Q: The target is a cupin domain-containing protein from Pelobacter seleniigenes, and the binder is a nanobody, numbered sequentially along its chain.

Target sequence: MNTNRLRDNQIVQVSPVKTRRIVHTDNLMMAIWDFSDGPWETPEPYHSHPQDQIVYLADGEVEFFIEEESCLLSAGDTVAVPGGLPHTVRLLTEKVRLVDTWTPLRQEFLES

Starting nanobody: EVQLVESGGGLVQAGGSLRLSCVASGILLIGSYNAWYRQPPGNERDWVATIRGTLTMYADSVKGRFTVSRDNAKNTLYLQMNSLEPEDTATYYCWDRKANIWGQGTLVTVSS

Predicted complex (target, then binder):
Amino acid sequence: MNTNRLRDNQIVQVSPVKTRRIVHTDNLMMAIWDFSDGPWETPEPYHSHPQDQIVYLADGEVEFFIEEESCLLSAGDTVAVPGGLPHTVRLLTEKVRLVDTWTPLRQEFLES
Amino acid sequence: EVQLVESGGGLVQAGGSLRLSCVASGILLIGSYNAWYRQPPGNERDWVATIRGTLTMYADSVKGRFTVSRDNAKNTLYLQMNSLEPEDTATYYCWDRKANIWGQGTLVTVSS
């Protein structure tokens, strides 16, 4: 059984205000991002990757951007990001938990 | 058989320019989503630019210096790179979303 439990201290501290947890199979990856430095005046820089992505907003509120369009998300909302589309996010609340899923795996997240 | 072939890489001095080409065969680029990525030595493959129809988007690090374009009659994707910096040294790859394929890459080396 492959689990990611908080008690097992598998949280990666990305910065003083941002953490990440990863669980994956051979073909599917999930990341849980916790932010504590919102709200933000501007979104993060755009990024893109070939993997398909689904985002689930577990806590907080964000503005989510895909290309030149955006939408407001509240806790419980989801958004699908087809592979290759540039996207980014702007936090609207102090704390936000985003859950990202990808297929295929994001190889850069396996080395840490 | 679907194929993407990059060319135009080489050694250039800082401040110089290069134009990369990506010729597609076996698939038409028109109506597809195309991107340039780059992989600096010892680093991950990073998004550079995307083109879909008339929409172009760029990573912050290249905005204002690089221009992506597509010649549908020649079935060719281009990346015009101006004001090159040593940090732009990387292998550059083109990508087609419809076929989900990469080219072989073309090396750009920017010397100071």
């Amino acid at each position: 059984m492959n689990t990611n439990r908080l008690r097992d201290n598998q949280i990666v501290q990305v910065s003083p205000v941002k953490t990440r947890r990863i669980v994956h199979t051979d073909n599917l990856m999930m990341a849980i991002w916790d932010f504590s430095d919102g709200p933000w005046e501007t979104p993060e820089p755009y990024h893109s990757h070939p993997q398909d992505q689904i985002v689930y907003l577990a806590d907080g509120e964000v503005e989510f951007f895909i290309e030149e369009e955006s939408c407001l998300l509240s806790a419980g909302d989801t958004v699908a990001v087809p592979g290759g589309l540039p996207h980014t996010v702007r936090l609207l609340t102090e704390k936000v938990r985003l859950v990202d899923t990808w297929t295929p795996l994001r190889q850069e997240f396996l080395e840490s | 058989e679907v194929q993407l072939v990059e060319s135009g890489g080489g050694l250039v001095q800082a401040g110089g320019s290069l134009r990369l080409s990506c010729v597609a065969s076996g698939i038409l680029l028109i109506g597809s989503y195309n991107a340039w990525y780059r992989q600096p030595p010892g680093n991950e493959r990073d998004w550079v630019a995307t083109i879909r129809g008339t929409l172009t988007m760029y990573a912050d690090s290249v905005k204002g210096r690089f221009t992506v374009s597509r010649d549908n009659a020649k079935n060719t994707l281009y990346l015009q790179m101006n004001s090159l910096e040593p940090e732009d040294t990387a292998t550059y790859y083109c990508w087609d979303r419809k076929a989900n394929i990469w080219g072989q890459g073309t090396l750009v080396t920017v010397s100071s």

How does the starting design sit?

A: Every structure and every effect on binding here is computed rather than measured. The nanobody lies mainly across three target loops. Its framework residues Tyr37, Trp47, Asp60 and Trp102 cover the target's Pro45 to Pro50, with Tyr37 hydrogen bonding to the backbone of His49. Framework Glu44 lies near the target's like-charged Glu108.

In CDR2, Arg52 forms a salt bridge with the target's Glu67, while Thr50, Leu55 and Met57 between them touch Tyr46, Glu67, Glu68 and Pro86. Tyr33 in CDR1 rests on the target's Leu85. In CDR3, Trp95 meets the target's Pro50 and Gly84, and Arg97 hydrogen bonds to the backbone of Gly83.

Q: The first candidate mutates the binder's leucine 55 to tyrosine. Is it predicted to be a stronger binder than the starting design, or a weaker one?

A: A weaker one. Leu55 lies against the target's Glu67 and Glu68, whereas the tyrosine variant cannot be placed reliably on the target. The larger, rigid ring may fit poorly there.

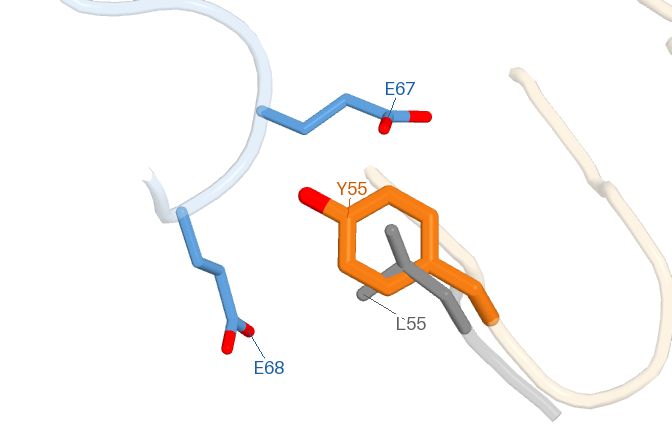
Leucine 55 to tyrosine beside Glu67 and Glu68, with the old side chain gray, the new one orange and target residues blue. In every panel, a dashed line is a polar contact in that particular model; only those that persist from model to model count as bonds in the text.

Q: Will the target be bound less tightly after arginine 52 to histidine together with leucine 55 to lysine?

A: Yes, less tightly, by the prediction. Neither new CDR2 residue keeps a consistent hold on the target, so both the salt bridge to Glu67 and the leucine's packing disappear. Histidine is shorter than arginine and mostly uncharged, but this candidate cannot separate the two mutations.

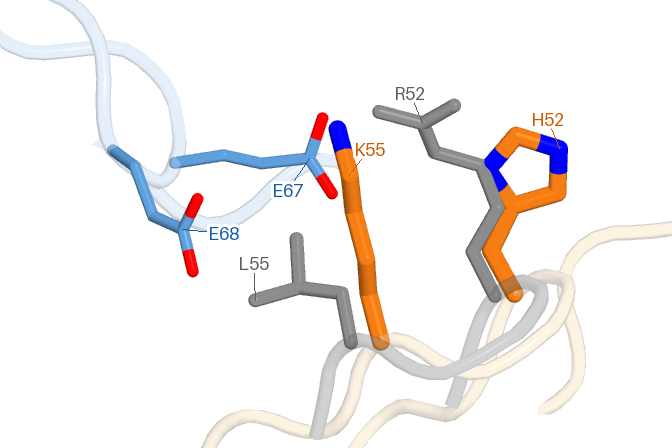
Arginine 52 to histidine and leucine 55 to lysine, with the target's Glu67 and Glu68.

Q: Does tyrosine 33 to phenylalanine, with arginine 52 to lysine, give the target a stronger predicted partner than the running best?

A: No, a far weaker one. Tyr33 touches the target's Leu85 and Arg52 pairs with Glu67, but the variant has no dependable binding position. Both mutations look conservative, one removing a hydroxyl and the other keeping a positive charge, and either could be responsible.

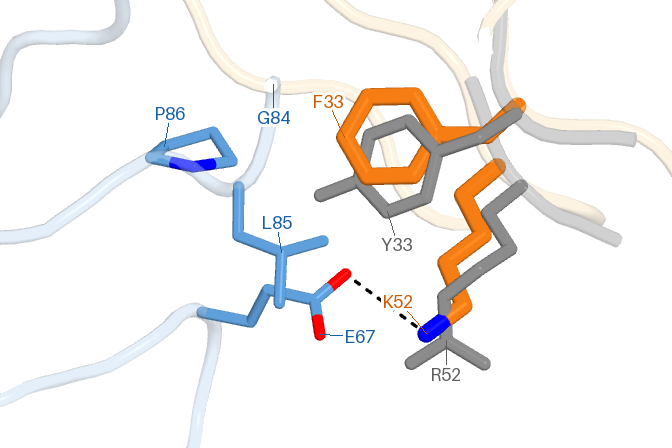
Tyrosine 33 to phenylalanine and arginine 52 to lysine, with the target's Glu67, Gly84, Leu85 and Pro86.

Q: Claim: the arginine 97 to lysine variant is a better binder than the running best. Agree or disagree?

A: Agree, it is predicted to bind better. Lys97 in CDR3 keeps the hydrogen bond to the backbone of the target's Gly83 and also nestles against that residue. Its slimmer tip may approach the loop more easily than arginine's broad guanidinium group. Lys97 is carried forward.

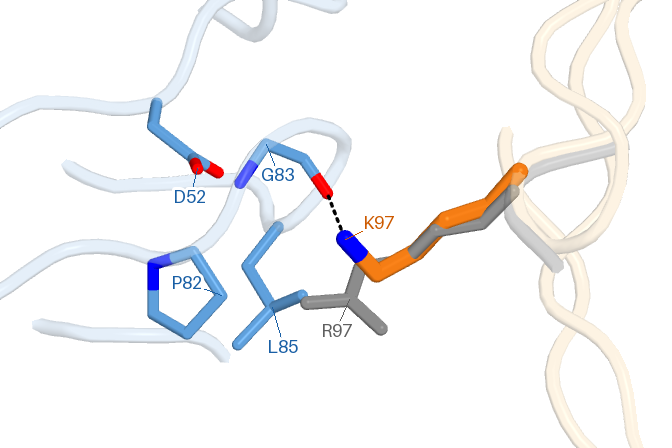
Arginine 97 to lysine, with the target's Asp52, Pro82, Gly83 and Leu85.

Q: Which better describes the leucine 55 to serine variant, stronger or weaker than the running best?

A: Much weaker, as modelled. Serine makes no lasting contact where leucine touches the target's Glu67 and Glu68. Glutamates have nonpolar stems beneath their charged tips, and a small polar side chain probably cannot cover them.

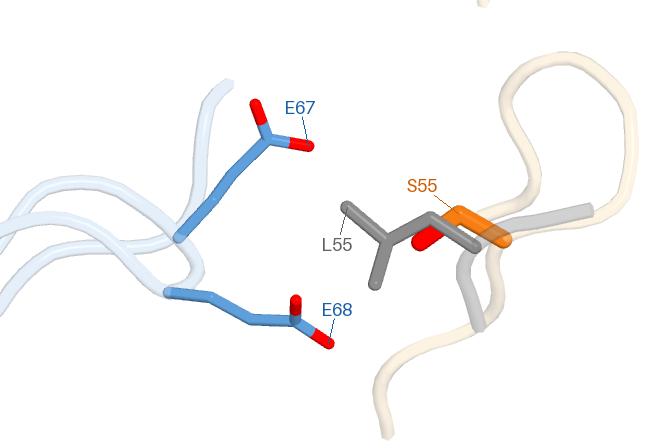
Leucine 55 to serine, with the target's Glu67 and Glu68.

Q: Is a looser hold expected after arginine 52 to proline plus methionine 57 to isoleucine?

A: Yes, far looser. Ile57 keeps methionine's contacts with the target's Tyr46, Glu67 and Pro86. Pro52 touches Glu67 but cannot form a salt bridge. Elsewhere, the binder's Leu55 loses Glu67 and its Lys97 gains Leu85. The missing charge pair is a plausible cause, though neither mutation is isolated.

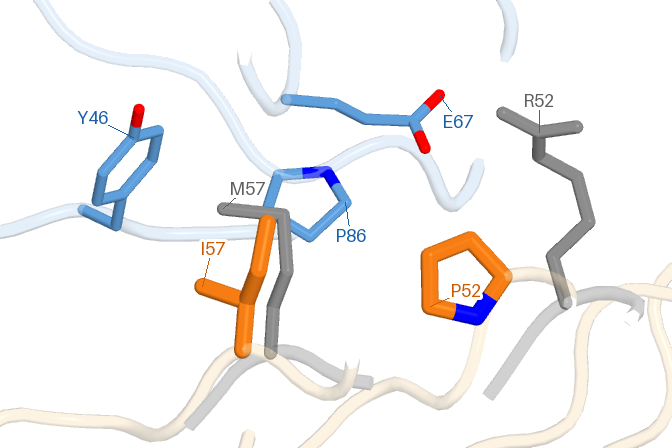
Arginine 52 to proline and methionine 57 to isoleucine, with the target's Tyr46, Glu67 and Pro86.

Q: Would threonine 50 to aspartate give the target a stronger partner than the running best?

A: No, the prediction is a much weaker one. Thr50 in CDR2 sits against the target's Pro86, and with aspartate the complex has no trustworthy arrangement. A charge pressed against a nonpolar proline ring would likely give up water without finding a partner.

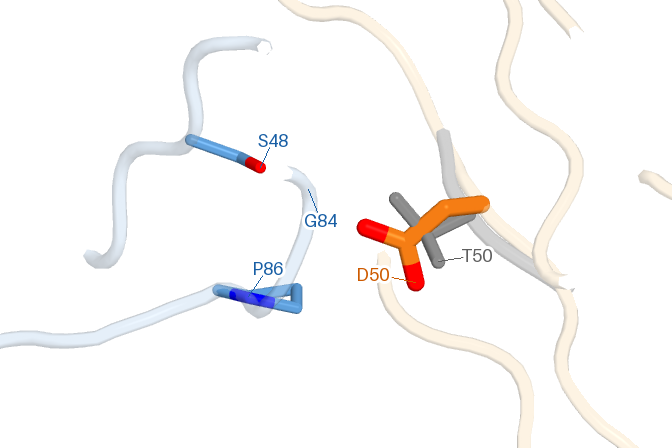
Threonine 50 to aspartate, laid onto the earlier design's pose, with the target's Ser48, Gly84 and Pro86.

Q: Claim: arginine 52 to leucine makes a better binder than the running best. Agree or disagree?

A: Disagree; it is computed to bind far worse, and its placement becomes uncertain. Leucine offers neither charge nor hydrogen bonds to the target's Glu67. As a single mutation, this suggests that nonpolar bulk cannot replace the salt bridge.

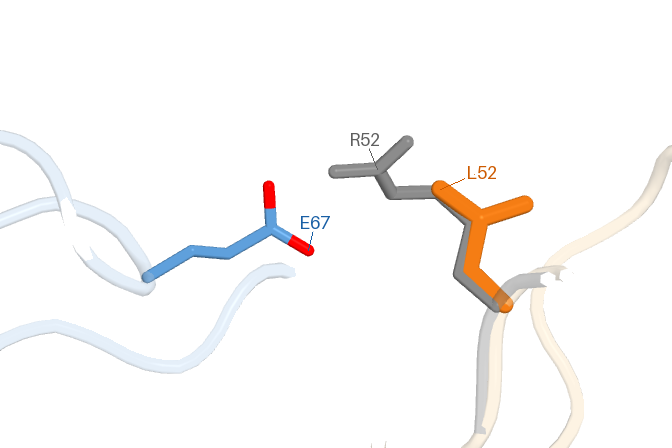
Arginine 52 to leucine, laid onto the earlier design's pose, with the target's Glu67.

Q: Is the arginine 52 to glutamate variant predicted to be stronger than the running best, or weaker?

A: Far weaker. The mutation puts a negative charge where arginine pairs with the target's negative Glu67, presumably turning attraction into repulsion. No convincing bound arrangement emerges.

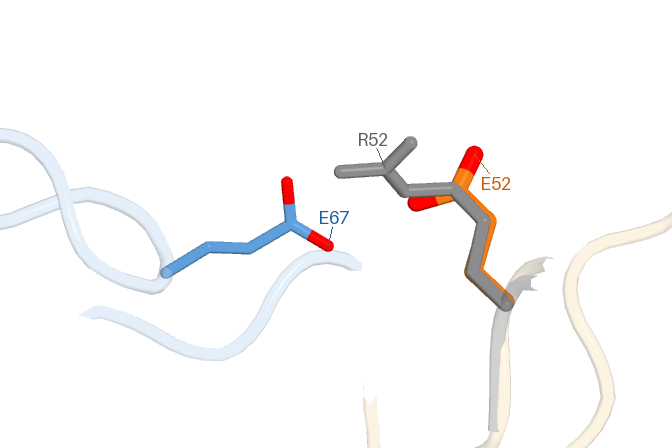
Arginine 52 to glutamate, laid onto the earlier design's pose, with the target's Glu67.

Q: Will the target be held less tightly after arginine 52 to asparagine?

A: Yes, much less tightly in the prediction, again without a reliable placement. Asparagine can donate hydrogen bonds, but it is short and neutral. Polarity alone seems insufficient for the target's Glu67, which arginine meets with both reach and charge.

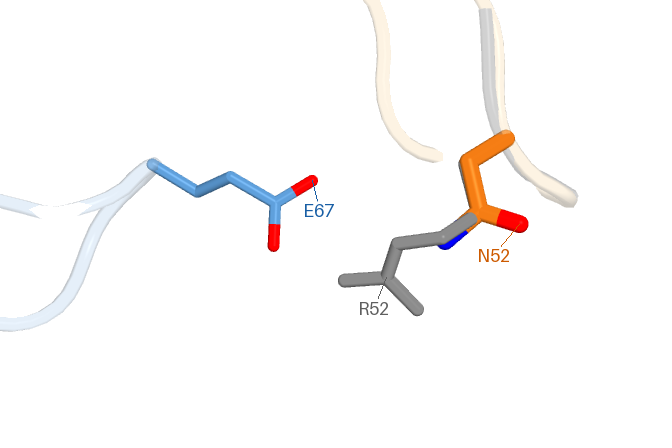
Arginine 52 to asparagine, laid onto the earlier design's pose, with the target's Glu67.

Q: Does leucine 55 to lysine, by itself, give the target a stronger partner than the running best?

A: No, a weaker one is predicted. A positive charge beside two target glutamates sounds attractive, yet Lys55 only grazes Glu68, where leucine lies against both it and Glu67. The flexible lysine may stay in solvent, giving up packing without gaining a salt bridge.

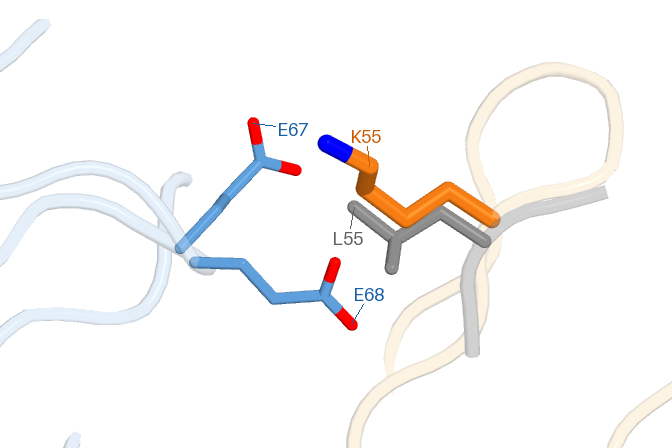
Leucine 55 to lysine, with the target's Glu67 and Glu68.

Q: Claim: the tyrosine 33 to glutamate variant outdoes the running best. Agree or disagree?

A: Disagree; predicted binding is far worse. Tyrosine's ring rests on the target's Leu85, while the glutamate variant has no well-defined position on the target. A carboxylate is probably a poor neighbour for that hydrophobic side chain.

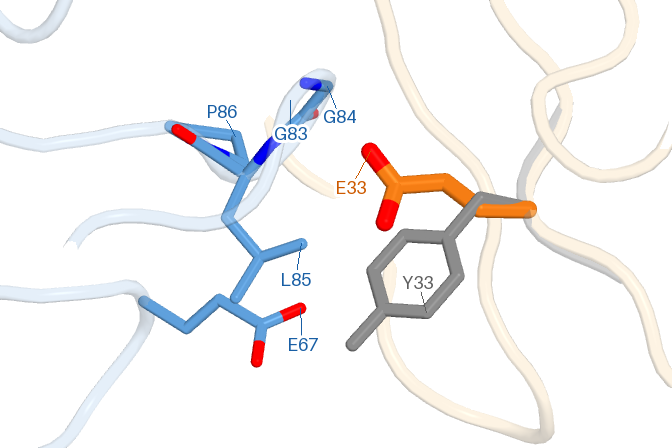
Tyrosine 33 to glutamate, laid onto the earlier design's pose, with the target's Glu67 and Gly83 to Pro86.

Q: Which describes leucine 55 to isoleucine, a stronger binder than the running best or a weaker one?

A: A weaker one, as computed. Ile55 just brushes the target's Glu67 and loses Glu68. Isoleucine matches leucine in size and is similarly hydrophobic, but branches nearer the backbone, so shape appears to matter here.

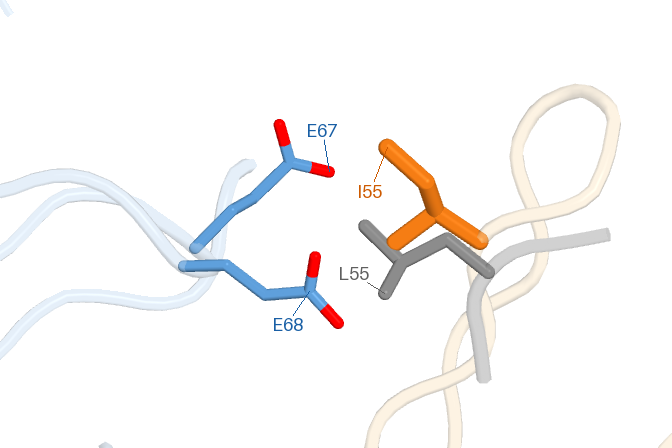
Leucine 55 to isoleucine, with the target's Glu67 and Glu68.

Q: Will the target be bound less tightly after tyrosine 33 to methionine together with alanine 99 to glycine?

A: No, more tightly, according to the prediction. Met33 keeps the contact with the target's Leu85 and adds Gly84, perhaps because a flexible chain follows the loop better than a flat ring. Position 99 in CDR3 has no persistent target contact before or after, though glycine could act through backbone flexibility. The credit cannot be divided, and both mutations are carried forward.

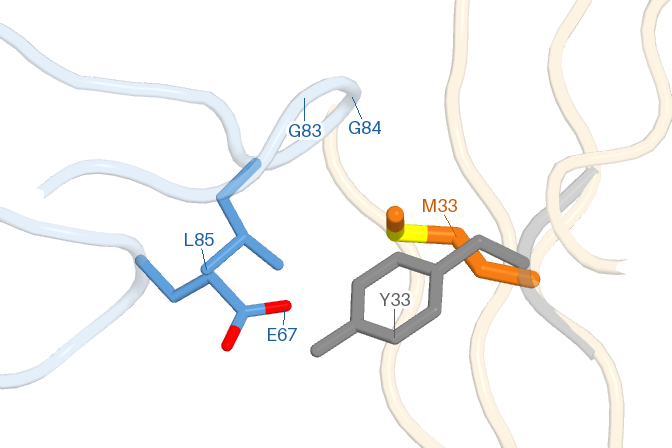
Tyrosine 33 to methionine, with the target's Glu67, Gly83, Gly84 and Leu85.

Q: Does methionine 33 to leucine give the target a stronger partner than the running best?

A: Yes, a stronger predicted partner. Both side chains touch the target's Gly84 and Leu85, so the contacts alone do not explain the gain. Leucine may fit more snugly or give up less freedom on binding. Leu33 joins the running best.

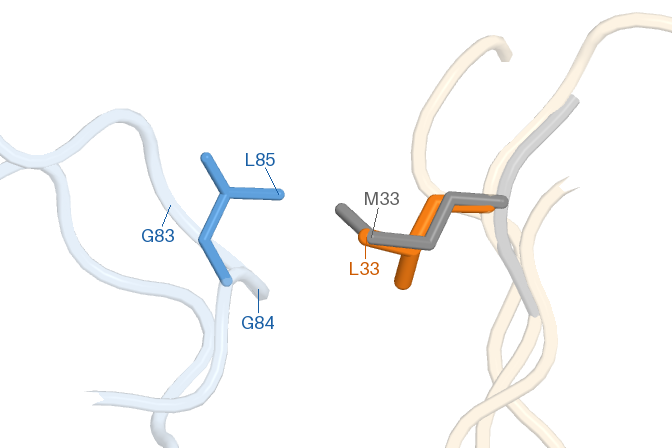
Methionine 33 to leucine, with the target's Gly83, Gly84 and Leu85.

Q: Claim: leucine 33 to proline improves on the running best. Agree or disagree?

A: Disagree; it is expected to bind worse. Pro33 loses the target's Gly84 and scarcely reaches Leu85. Proline is nonpolar, but its side chain curls back onto the backbone, which probably leaves it too short and may also strain CDR1.

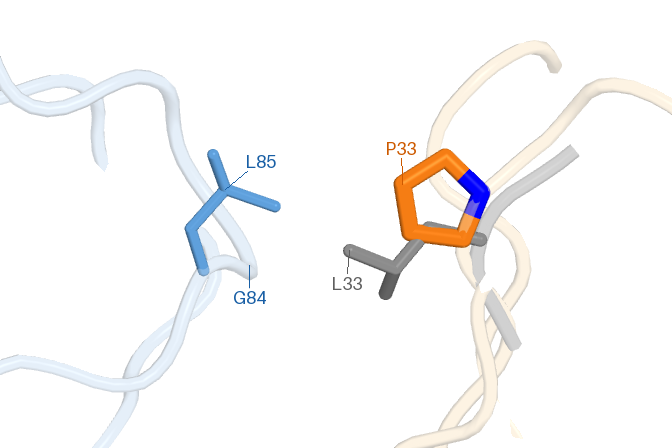
Leucine 33 to proline, with the target's Gly84 and Leu85.

Q: Is the leucine 33 to tyrosine variant a stronger binder than the running best, or a weaker one?

A: A far weaker one, by the prediction. Tyr33 touches the target's Leu85 but gives up Gly84. Because the binder's Gly99 stays in place, this comparison isolates position 33 and favors leucine over the original ring.

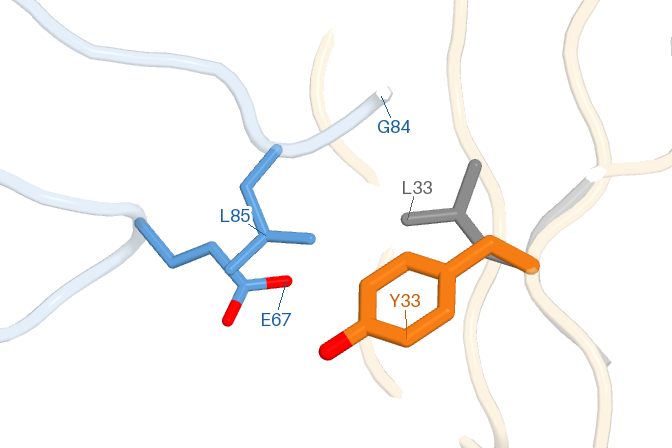
Leucine 33 to tyrosine, with the target's Glu67, Gly84 and Leu85.

Q: Which design is best overall?

A: The one carrying tyrosine 33 to leucine, arginine 97 to lysine and alanine 99 to glycine. It is predicted to bind far better than the start, with a confidently modelled interface.

Final nanobody: EVQLVESGGGLVQAGGSLRLSCVASGILLIGSLNAWYRQPPGNERDWVATIRGTLTMYADSVKGRFTVSRDNAKNTLYLQMNSLEPEDTATYYCWDKKGNIWGQGTLVTVSS

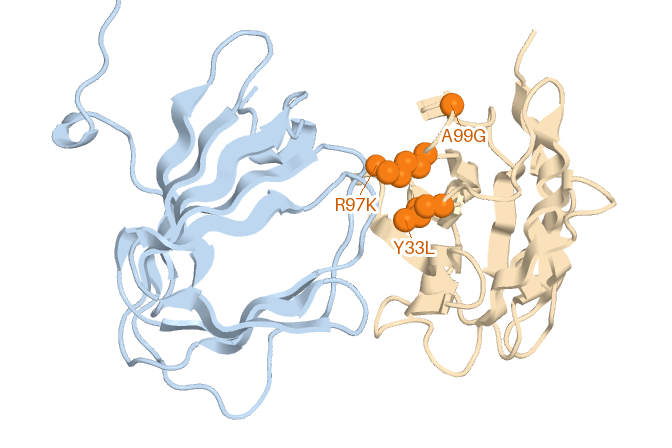
The final complex, with the target pale blue, the binder pale orange and the side chains that differ from the start as orange spheres.

Q: What does this target want from a binder?

A: At the target's Gly83 to Leu85 loop, the predictions favor a medium-sized aliphatic side chain at binder position 33, with leucine ahead of methionine. Lysine is preferred to arginine at 97, where it both hydrogen bonds to Gly83 and lies against it. Gly99 has no demonstrated benefit of its own.

At the target's Glu67 and Glu68, they favor Arg52 for the salt bridge and Leu55 for packing. The binder's Thr50 and Met57 cover Pro86, while Tyr37, Trp47, Asp60, Trp95 and Trp102 cover Pro45 to Pro50. Those last five are never varied, so their preferences remain open.

The predictions argue against acidic residues at binder positions 33, 50 and 52, and against proline or tyrosine at 33. They also disfavor giving up the long, positive side chain at 52, or exchanging Leu55 for something smaller, aromatic, charged or differently branched.